# Designing a nanobody against a stage 0 sporulation protein A homolog

The target is a stage 0 sporulation protein A homolog from unclassified Lachnospiraceae, or possibly one domain of it.

Target sequence: MSRTGKKVMVVDDMPTILEEAKTAIGDRYDFEGAESGGEAIEKARSMRPDIIFIDMHMPDMNGITCMQAIHRIPHMENVPILITMNDVSVITKARAYDHGAIDFLQKPFIMENMFRKIDMHLKLAEVGYLYR

Starting nanobody, numbered sequentially along its chain: QVQLQESGGGLVQAGGSLRLSCAASGRTFDLDIEGWFRQAPGKEREFVAAVFVITGRTYNADSVKGRFTISRDNAKNTVSLQMNSLKPEDTAVYYCAADTIEYFLGERFQYWGQGTQVTVSS

Predicted complex (target, then binder):
């Protein structure tokens, strides 16, 4: 059981990235990894994570498609989802925001930045609004 | 499939203005984004400006911000690039490009026009 009781899911097709995120999160949050968009959608139905980080580029679907599918799951309509990627261009960010992304996290992960993003978005969710 | 056709290129003096147009035809209802890229001789293709089909939001590269304006006419399925205060370094072949969310590969858009030459003389 994590110190916060909050569940963080990280979606990335590279297992080493999931291992690094799991190790860094430690006992602060409950961690769940998914290695594909399809796996992420399936896990989101059953475990209902409080915040999700999704890699933009995965073999089965891009991160935006995965985010949209998760937001169609009952009770997951407003879960905060951040898009992760190695290199962000202005056009890549713009496209993600236009389709409902609320924030990004650049890879490789700097864990203080990840924790700051988690804290910020969970607090925003608590005060009753993130209109997409 | 979508076909894109640019028009409006040409020769212009530095400081002048030019308006490019791009007509989209074919299966256009799935388009998410349209934009302009350019490639000067010996250089890599670079992003210039884009507009989102549904929301109308626009984005410009820093090198053209304040000088170029992209706009879209949804009724005509055309996108235009108004280029003001042109400089010799704006000389390039300008390409219209379009993409859907399903094929999102960053700046590798799925559909490209043939290009139109813009030459800015000093």

All structures and effects described here are a model's predictions, and none has been measured.

## 1. F104Q/F109L

Our model estimates that F104Q/F109L diminishes binding, so the starting nanobody remains the template, the best design so far. Both changes are in CDR3. The binder's F104 packs against the target's M56, I64, T92 and R95, while F109 only grazes R95. The mutant has no reliable pose, but polar glutamine is plausibly a poor substitute for a ring in this largely greasy patch.

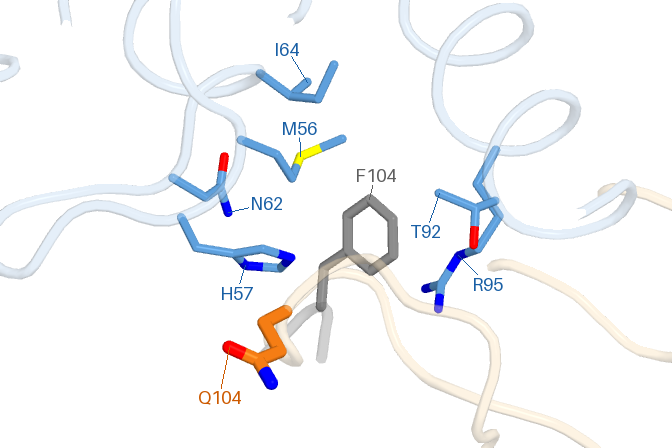
F104Q near the target's M56, I64, T92 and R95, with the old side chain gray, the new one orange and target residues blue. Only one of the repeated predictions is pictured each time, with dashes for its possible hydrogen bonds; the text counts only contacts that most of the models share.

## 2. I33V/F52Y/E102G

Following I33V/F52Y/E102G, predicted binding is reduced. In the template, I33 in CDR1 rests on the target's I91 and R95, and F52 in CDR2 lies against A94, R95 and D98. E102 in CDR3 hardly reaches the target's N62. Valine shortens one packing side chain and tyrosine adds a polar hydroxyl to another. Either could hurt, but the model cannot place this mutant with confidence.

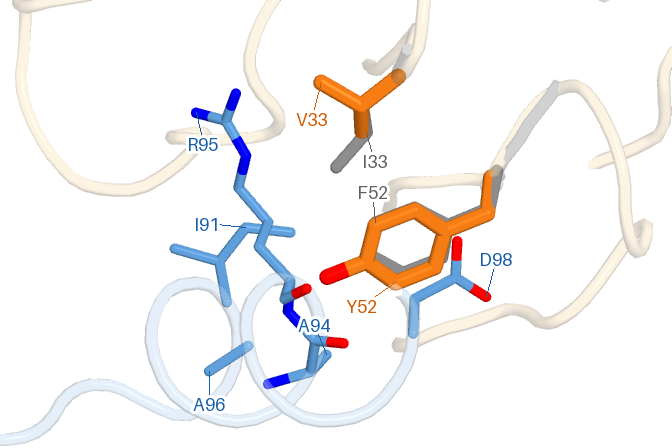
F52Y and I33V laid onto the template's pose, near the target's I91, A94, R95 and D98.

## 3. I54V/T55H/I101L

After I54V/T55H/I101L, the binder is expected to hold the target more tightly, and this mutant becomes the template. The contacts don't explain the gain. In CDR2, position 54 has no steady contact before or after, and H55 only brushes the target's D98, to which T55 was hydrogen bonded. In CDR3, L101 keeps isoleucine's backbone hydrogen bond to the target's N62 and its packing on I64 and H99.

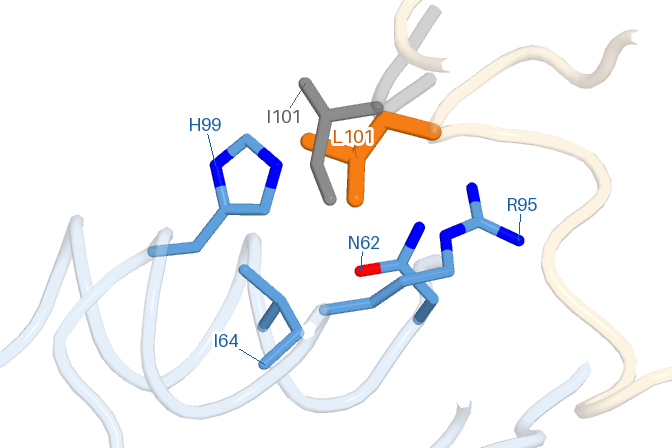
I101L beside the target's N62, I64, R95 and H99.

## 4. F52Y/T100D

F52Y/T100D likely makes a far poorer binder than the template. F52 sits on the target's A94, R95 and D98, and T100 in CDR3 makes a backbone hydrogen bond to R95. An aspartate might seem a good partner for that arginine, but the binder's D32 and D99 already pair with it in the starting design. More negative charge may be unwelcome, though the uncertain pose and the accompanying F52Y leave the cause open.

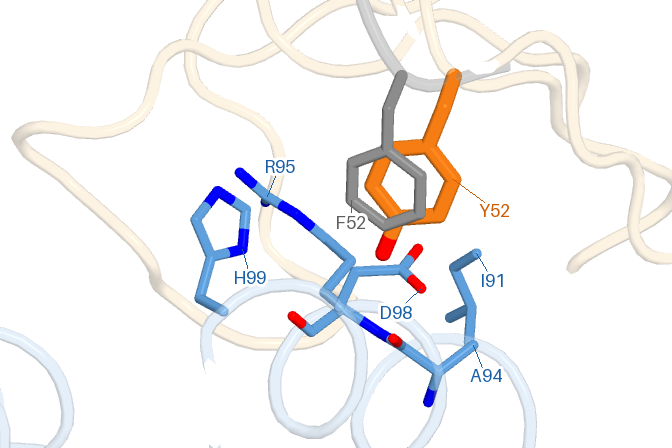
F52Y among the target's I91, A94, R95 and D98.

## 5. F52Y/L101V

The model estimates that F52Y/L101V weakens binding, and it finds no dependable pose. Valine is shorter than leucine and may struggle to span the target's I64 and H99 as L101 does. Tyrosine again adds a hydroxyl to the ring lying on the target's A94, R95 and D98. It is a common thread in several losses, but has not been tried alone.

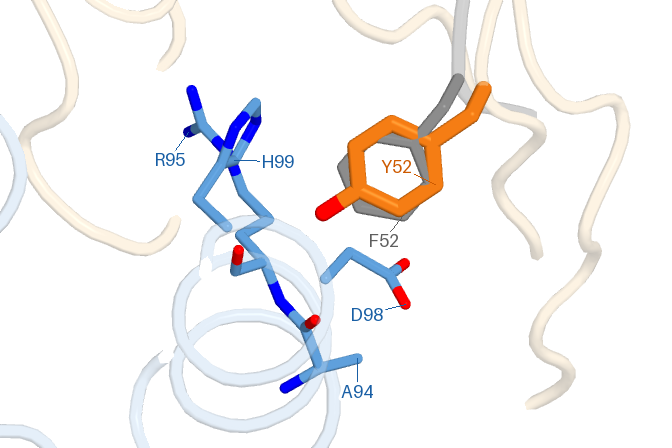
F52Y near the target's A94, R95, D98 and H99.

## 6. F52I/L105R/E107L

Following F52I/L105R/E107L, predicted binding drops sharply. Isoleucine keeps position 52 hydrophobic but gives up the flat ring that covers the target's A94, R95 and D98. In CDR3, L105 makes only glancing contact with the target's H57, while E107 packs on S89 and I91. Replacing both also makes the loop more positive. With no trustworthy pose, these effects can't be separated.

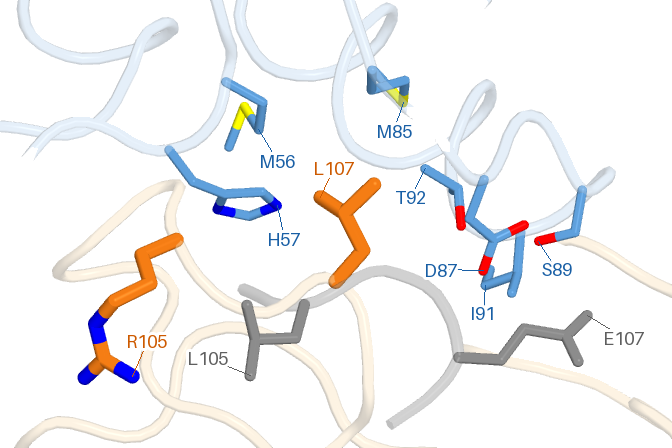
E107L and L105R laid onto the template's pose, near the target's H57, S89 and I91.

## 7. Y59L/L101F/F104W

After Y59L/L101F/F104W, the binder is predicted to grip more tightly, and all three changes enter the template. In CDR2, Y59 touched the target's A94, whereas L59 settles on V90 and I91, a natural match for an aliphatic side chain. W104 keeps the old ring's contacts with the target's M56, T92 and R95 and extends to A96, though the backbone hydrogen bond to H57 goes. F101 packs on the target's N62, I64 and H99 but loses the backbone bond to N62.

Elsewhere, the binder's V54 and H55 gain backbone hydrogen bonds to the target's D98, and V54 packs on it too, while I33 and E107 slip off I91. The gain may come from this wider adjustment as much as from any one side chain.

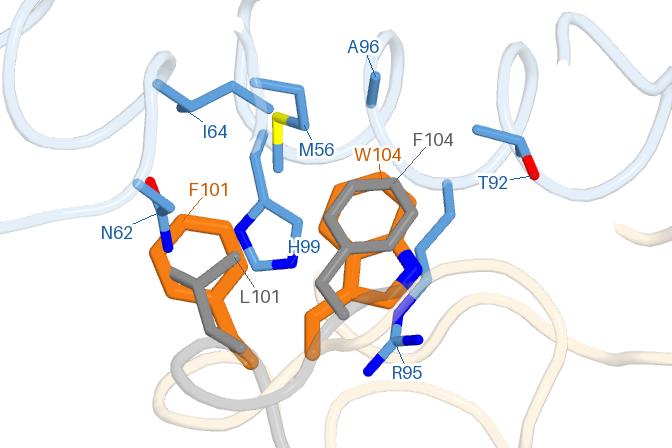
F104W and L101F against the target's M56, N62, I64, T92, R95, A96 and H99.

## 8. D32N/L59S/G106Y

With D32N/L59S/G106Y, the binder is likely much poorer than the template, and its pose is uncertain. D32 in CDR1 forms a salt bridge with the target's R95 and a hydrogen bond with H99, and neutral asparagine cannot supply the charge. Serine removes the hydrophobic bulk that L59 lays on the target's V90 and I91. Tyrosine puts a large ring in CDR3 where G106 just skims the target's H57, T92 and R95. Any of these could contribute.

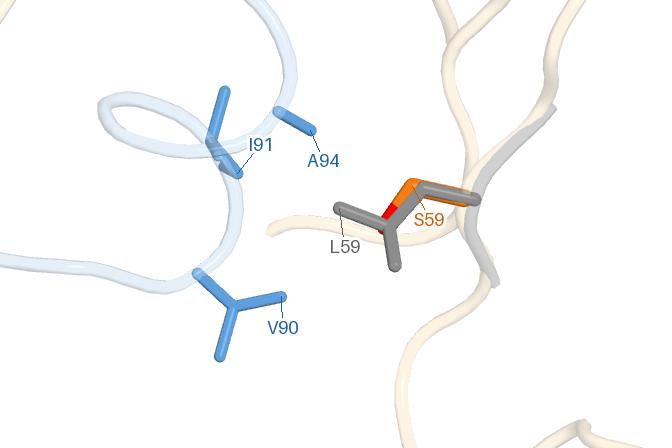
L59S laid onto the template's pose, beside the target's V90, I91 and A94.

## 9. F52N/V54P

Our model estimates that F52N/V54P greatly diminishes binding. No convincing pose emerges, but the template's contacts suggest why. Asparagine replaces the ring on the target's A94, R95 and D98 with a small polar group. V54 packs on D98 and hydrogen bonds to it through the backbone, and proline both lacks a backbone NH and restricts the loop's shape.

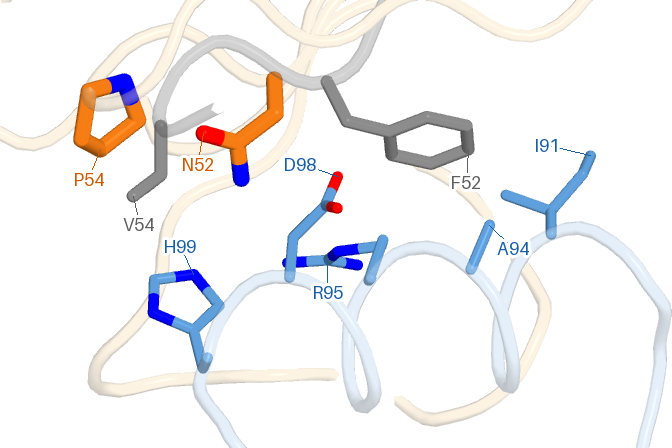
F52N and V54P near the target's A94, R95 and D98.

## 10. F101L/L105R

Following F101L/L105R, predicted binding is greatly enhanced, and the mutant takes over as the template. Leucine packs on the target's N62, I64 and H99 as phenylalanine did, and the backbone hydrogen bond to N62 returns. The binder's I33 and E107 also regain the target's I91, so the smaller side chain may let the interface seat better.

Position 105 has no steady contact as either leucine or arginine. L105R also appeared in mutant 6, which fared badly, and its own contribution is unknown.

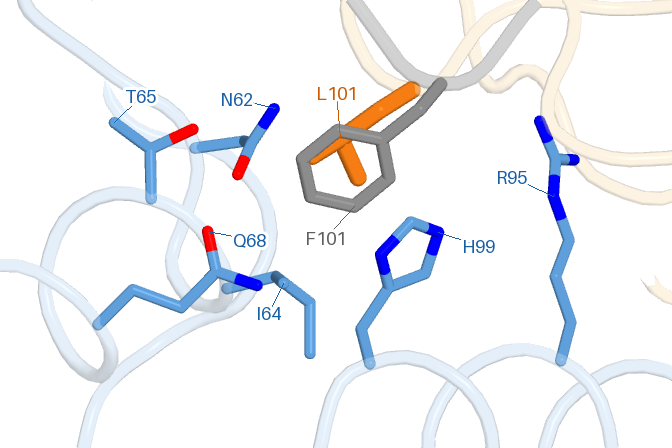
F101L beside the target's N62, I64 and H99.

## 11. H55T/L101I/W104F

After H55T/L101I/W104F, which restores three starting residues, the modelled hold is far looser. The template's H55 hydrogen bonds to both the side chain and backbone of the target's D98. T55 keeps only part of that network, and the binder's V54 loses D98 as well. I101 keeps its backbone bond to the target's N62 but stops packing on it. F104 regains a backbone bond to the target's H57 but no longer packs on H57 or A96. Together, the newer residues appear to fit more closely.

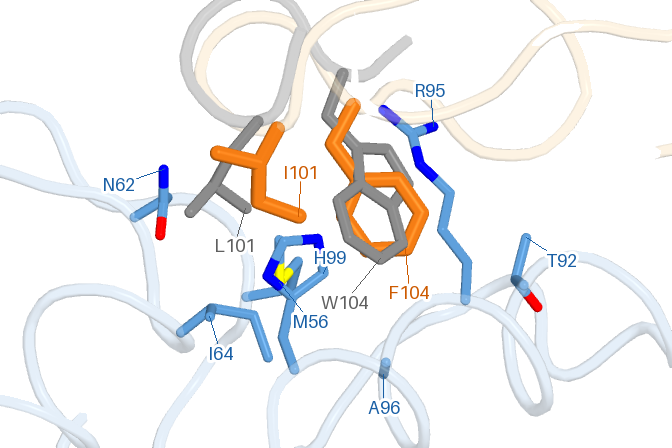
W104F and L101I near the target's M56, N62, I64, T92, R95 and A96.

## 12. D32W/H55V/D99Q

D32W/H55V/D99Q likely gives a much weaker binder, with no well-defined pose. D32 and CDR3's D99 both form salt bridges with the target's R95, which neither bulky tryptophan nor neutral glutamine can do. Valine's side chain cannot hydrogen bond to the target's D98 as histidine's can. Stripping so many polar partners from the site is a plausible cause.

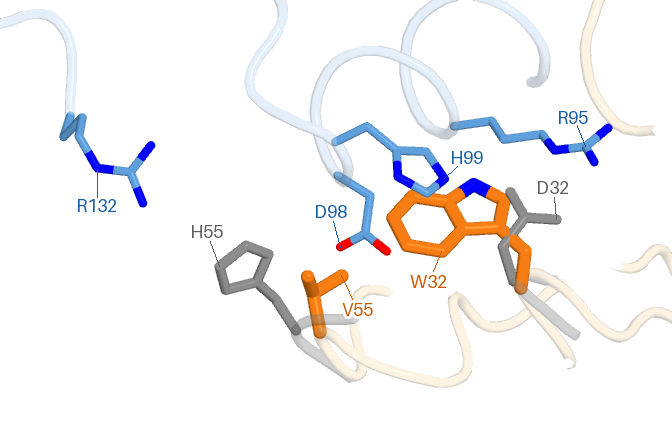
D32W and H55V laid onto the template's pose, near the target's R95, D98 and H99.

## 13. L59F/L101I

The model estimates that L59F/L101I lowers binding. F59 keeps the target's V90 and I91 and adds A94, while I101 again stops packing on N62. The binder's W104 picks up the target's I64 and H99, plus a backbone bond to H57. However, V54 and H55 lose their backbone bonds to the target's D98, and V54 its packing. The added contacts seem not to make up for the looser CDR2.

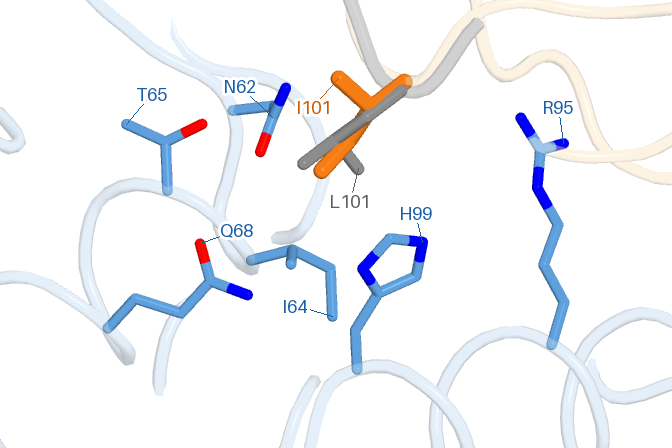
L101I beside the target's N62, I64 and H99.

## 14. F52Y/V53H/L101Y

Following F52Y/V53H/L101Y, predicted binding is much reduced. Y101 keeps leucine's contacts and adds hydrogen bonds to the target's T65. Y52 stays on the target's A94, R95 and D98 but loses I91, which F52 reaches in this template. In CDR2, V53 grazed the target's D98, and H53 has no steady contact. The binder's W104 shifts off the target's T92 toward I64 and H99. These modest rearrangements don't fully explain the drop, but they show that extra hydrogen bonds need not improve a design.

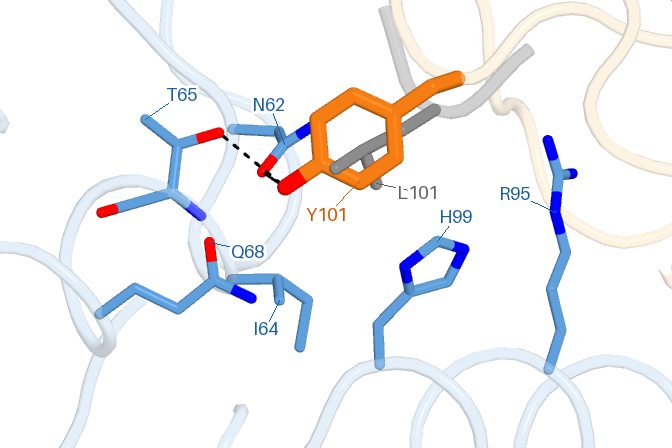
L101Y near the target's N62, I64, T65 and H99.

## 15. I33V/W104K

After I33V/W104K, the binder is expected to hold on far more loosely. W104 covers the target's M56, H57, T92, R95 and A96, whereas K104 merely brushes H57. Lysine has no broad flat face, and its charge may be unwelcome near R95. V33 loses the target's I91 and scarcely reaches R95. The binder's L101 and E107 also stop packing on the target's N62 and I91, respectively, suggesting a general loosening.

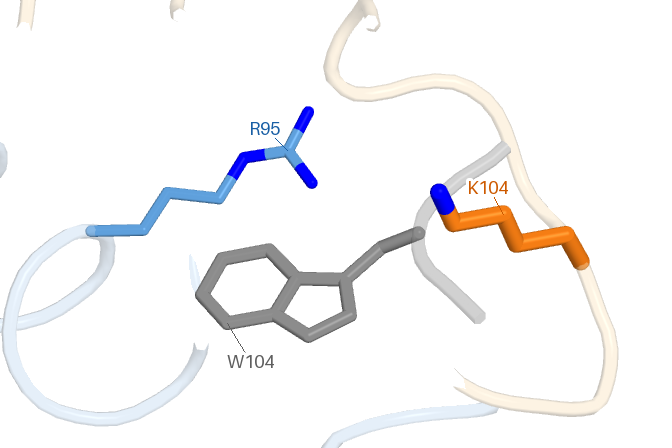
W104K near the target's R95, with the old binder laid onto the new pose.

## 16. V54I/L59P/F109G

V54I/L59P/F109G is likely a far poorer binder than the template, and the model cannot settle on its pose. Proline removes L59's reach toward the target's V90 and I91 and may distort the backbone. Isoleucine adds bulk where V54 meets the target's D98. F109 only grazes the target's I91 and R95, but glycine could leave CDR3 floppier. Which change matters most is unresolved.

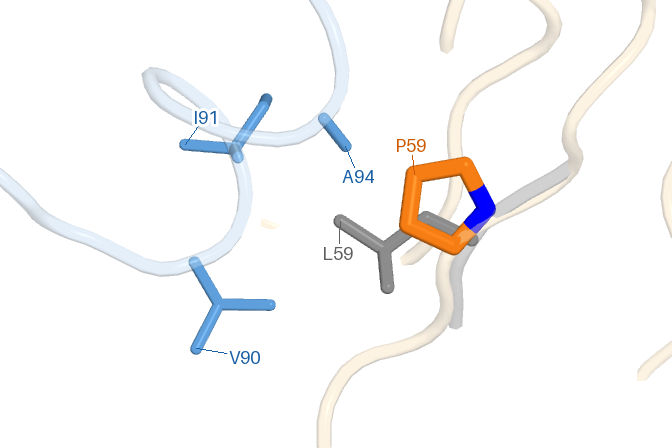
L59P laid onto the template's pose, beside the target's V90, I91 and A94.

## What this target wants

The best design is mutant 10, which carries I54V/T55H/Y59L/I101L/F104W/L105R. It has a confidently modelled interface and is predicted to bind far better than the starting nanobody.

Final sequence: QVQLQESGGGLVQAGGSLRLSCAASGRTFDLDIEGWFRQAPGKEREFVAAVFVVHGRTLNADSVKGRFTISRDNAKNTVSLQMNSLKPEDTAVYYCAADTLEYWRGERFQYWGQGTQVTVSS

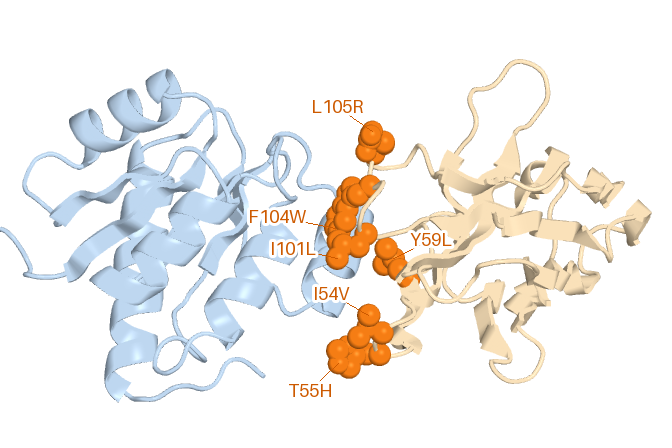
The final complex, with the target pale blue, the binder pale orange and side chains that differ from the start as orange spheres.

Changes always came in groups, so preferences at single positions are inferences. The predictions favor a binder built around the target's R95, with acidic side chains at 32 and 99, a backbone hydrogen bond from T100, and packing from I33, F52 and W104. For the target's D98, they favor V54 and H55, with their backbone hydrogen bonds intact.

The surrounding surface appears to want well-fitted hydrophobic side chains. The predictions favor leucine at 59 for the target's V90 and I91, with F47, I33, F52 and E107 also resting on I91. They favor leucine at 101 for the target's N62, I64 and H99, and a large aromatic at 104, preferably tryptophan, for M56, H57, T92 and A96.

The predictions argue against replacing F52, even with tyrosine, shortening I33, neutralizing D32 or D99, putting glutamine or lysine at 104, and placing proline at 54 or 59. Added contacts look worthwhile only when the existing fit around the target's R95 and D98 survives.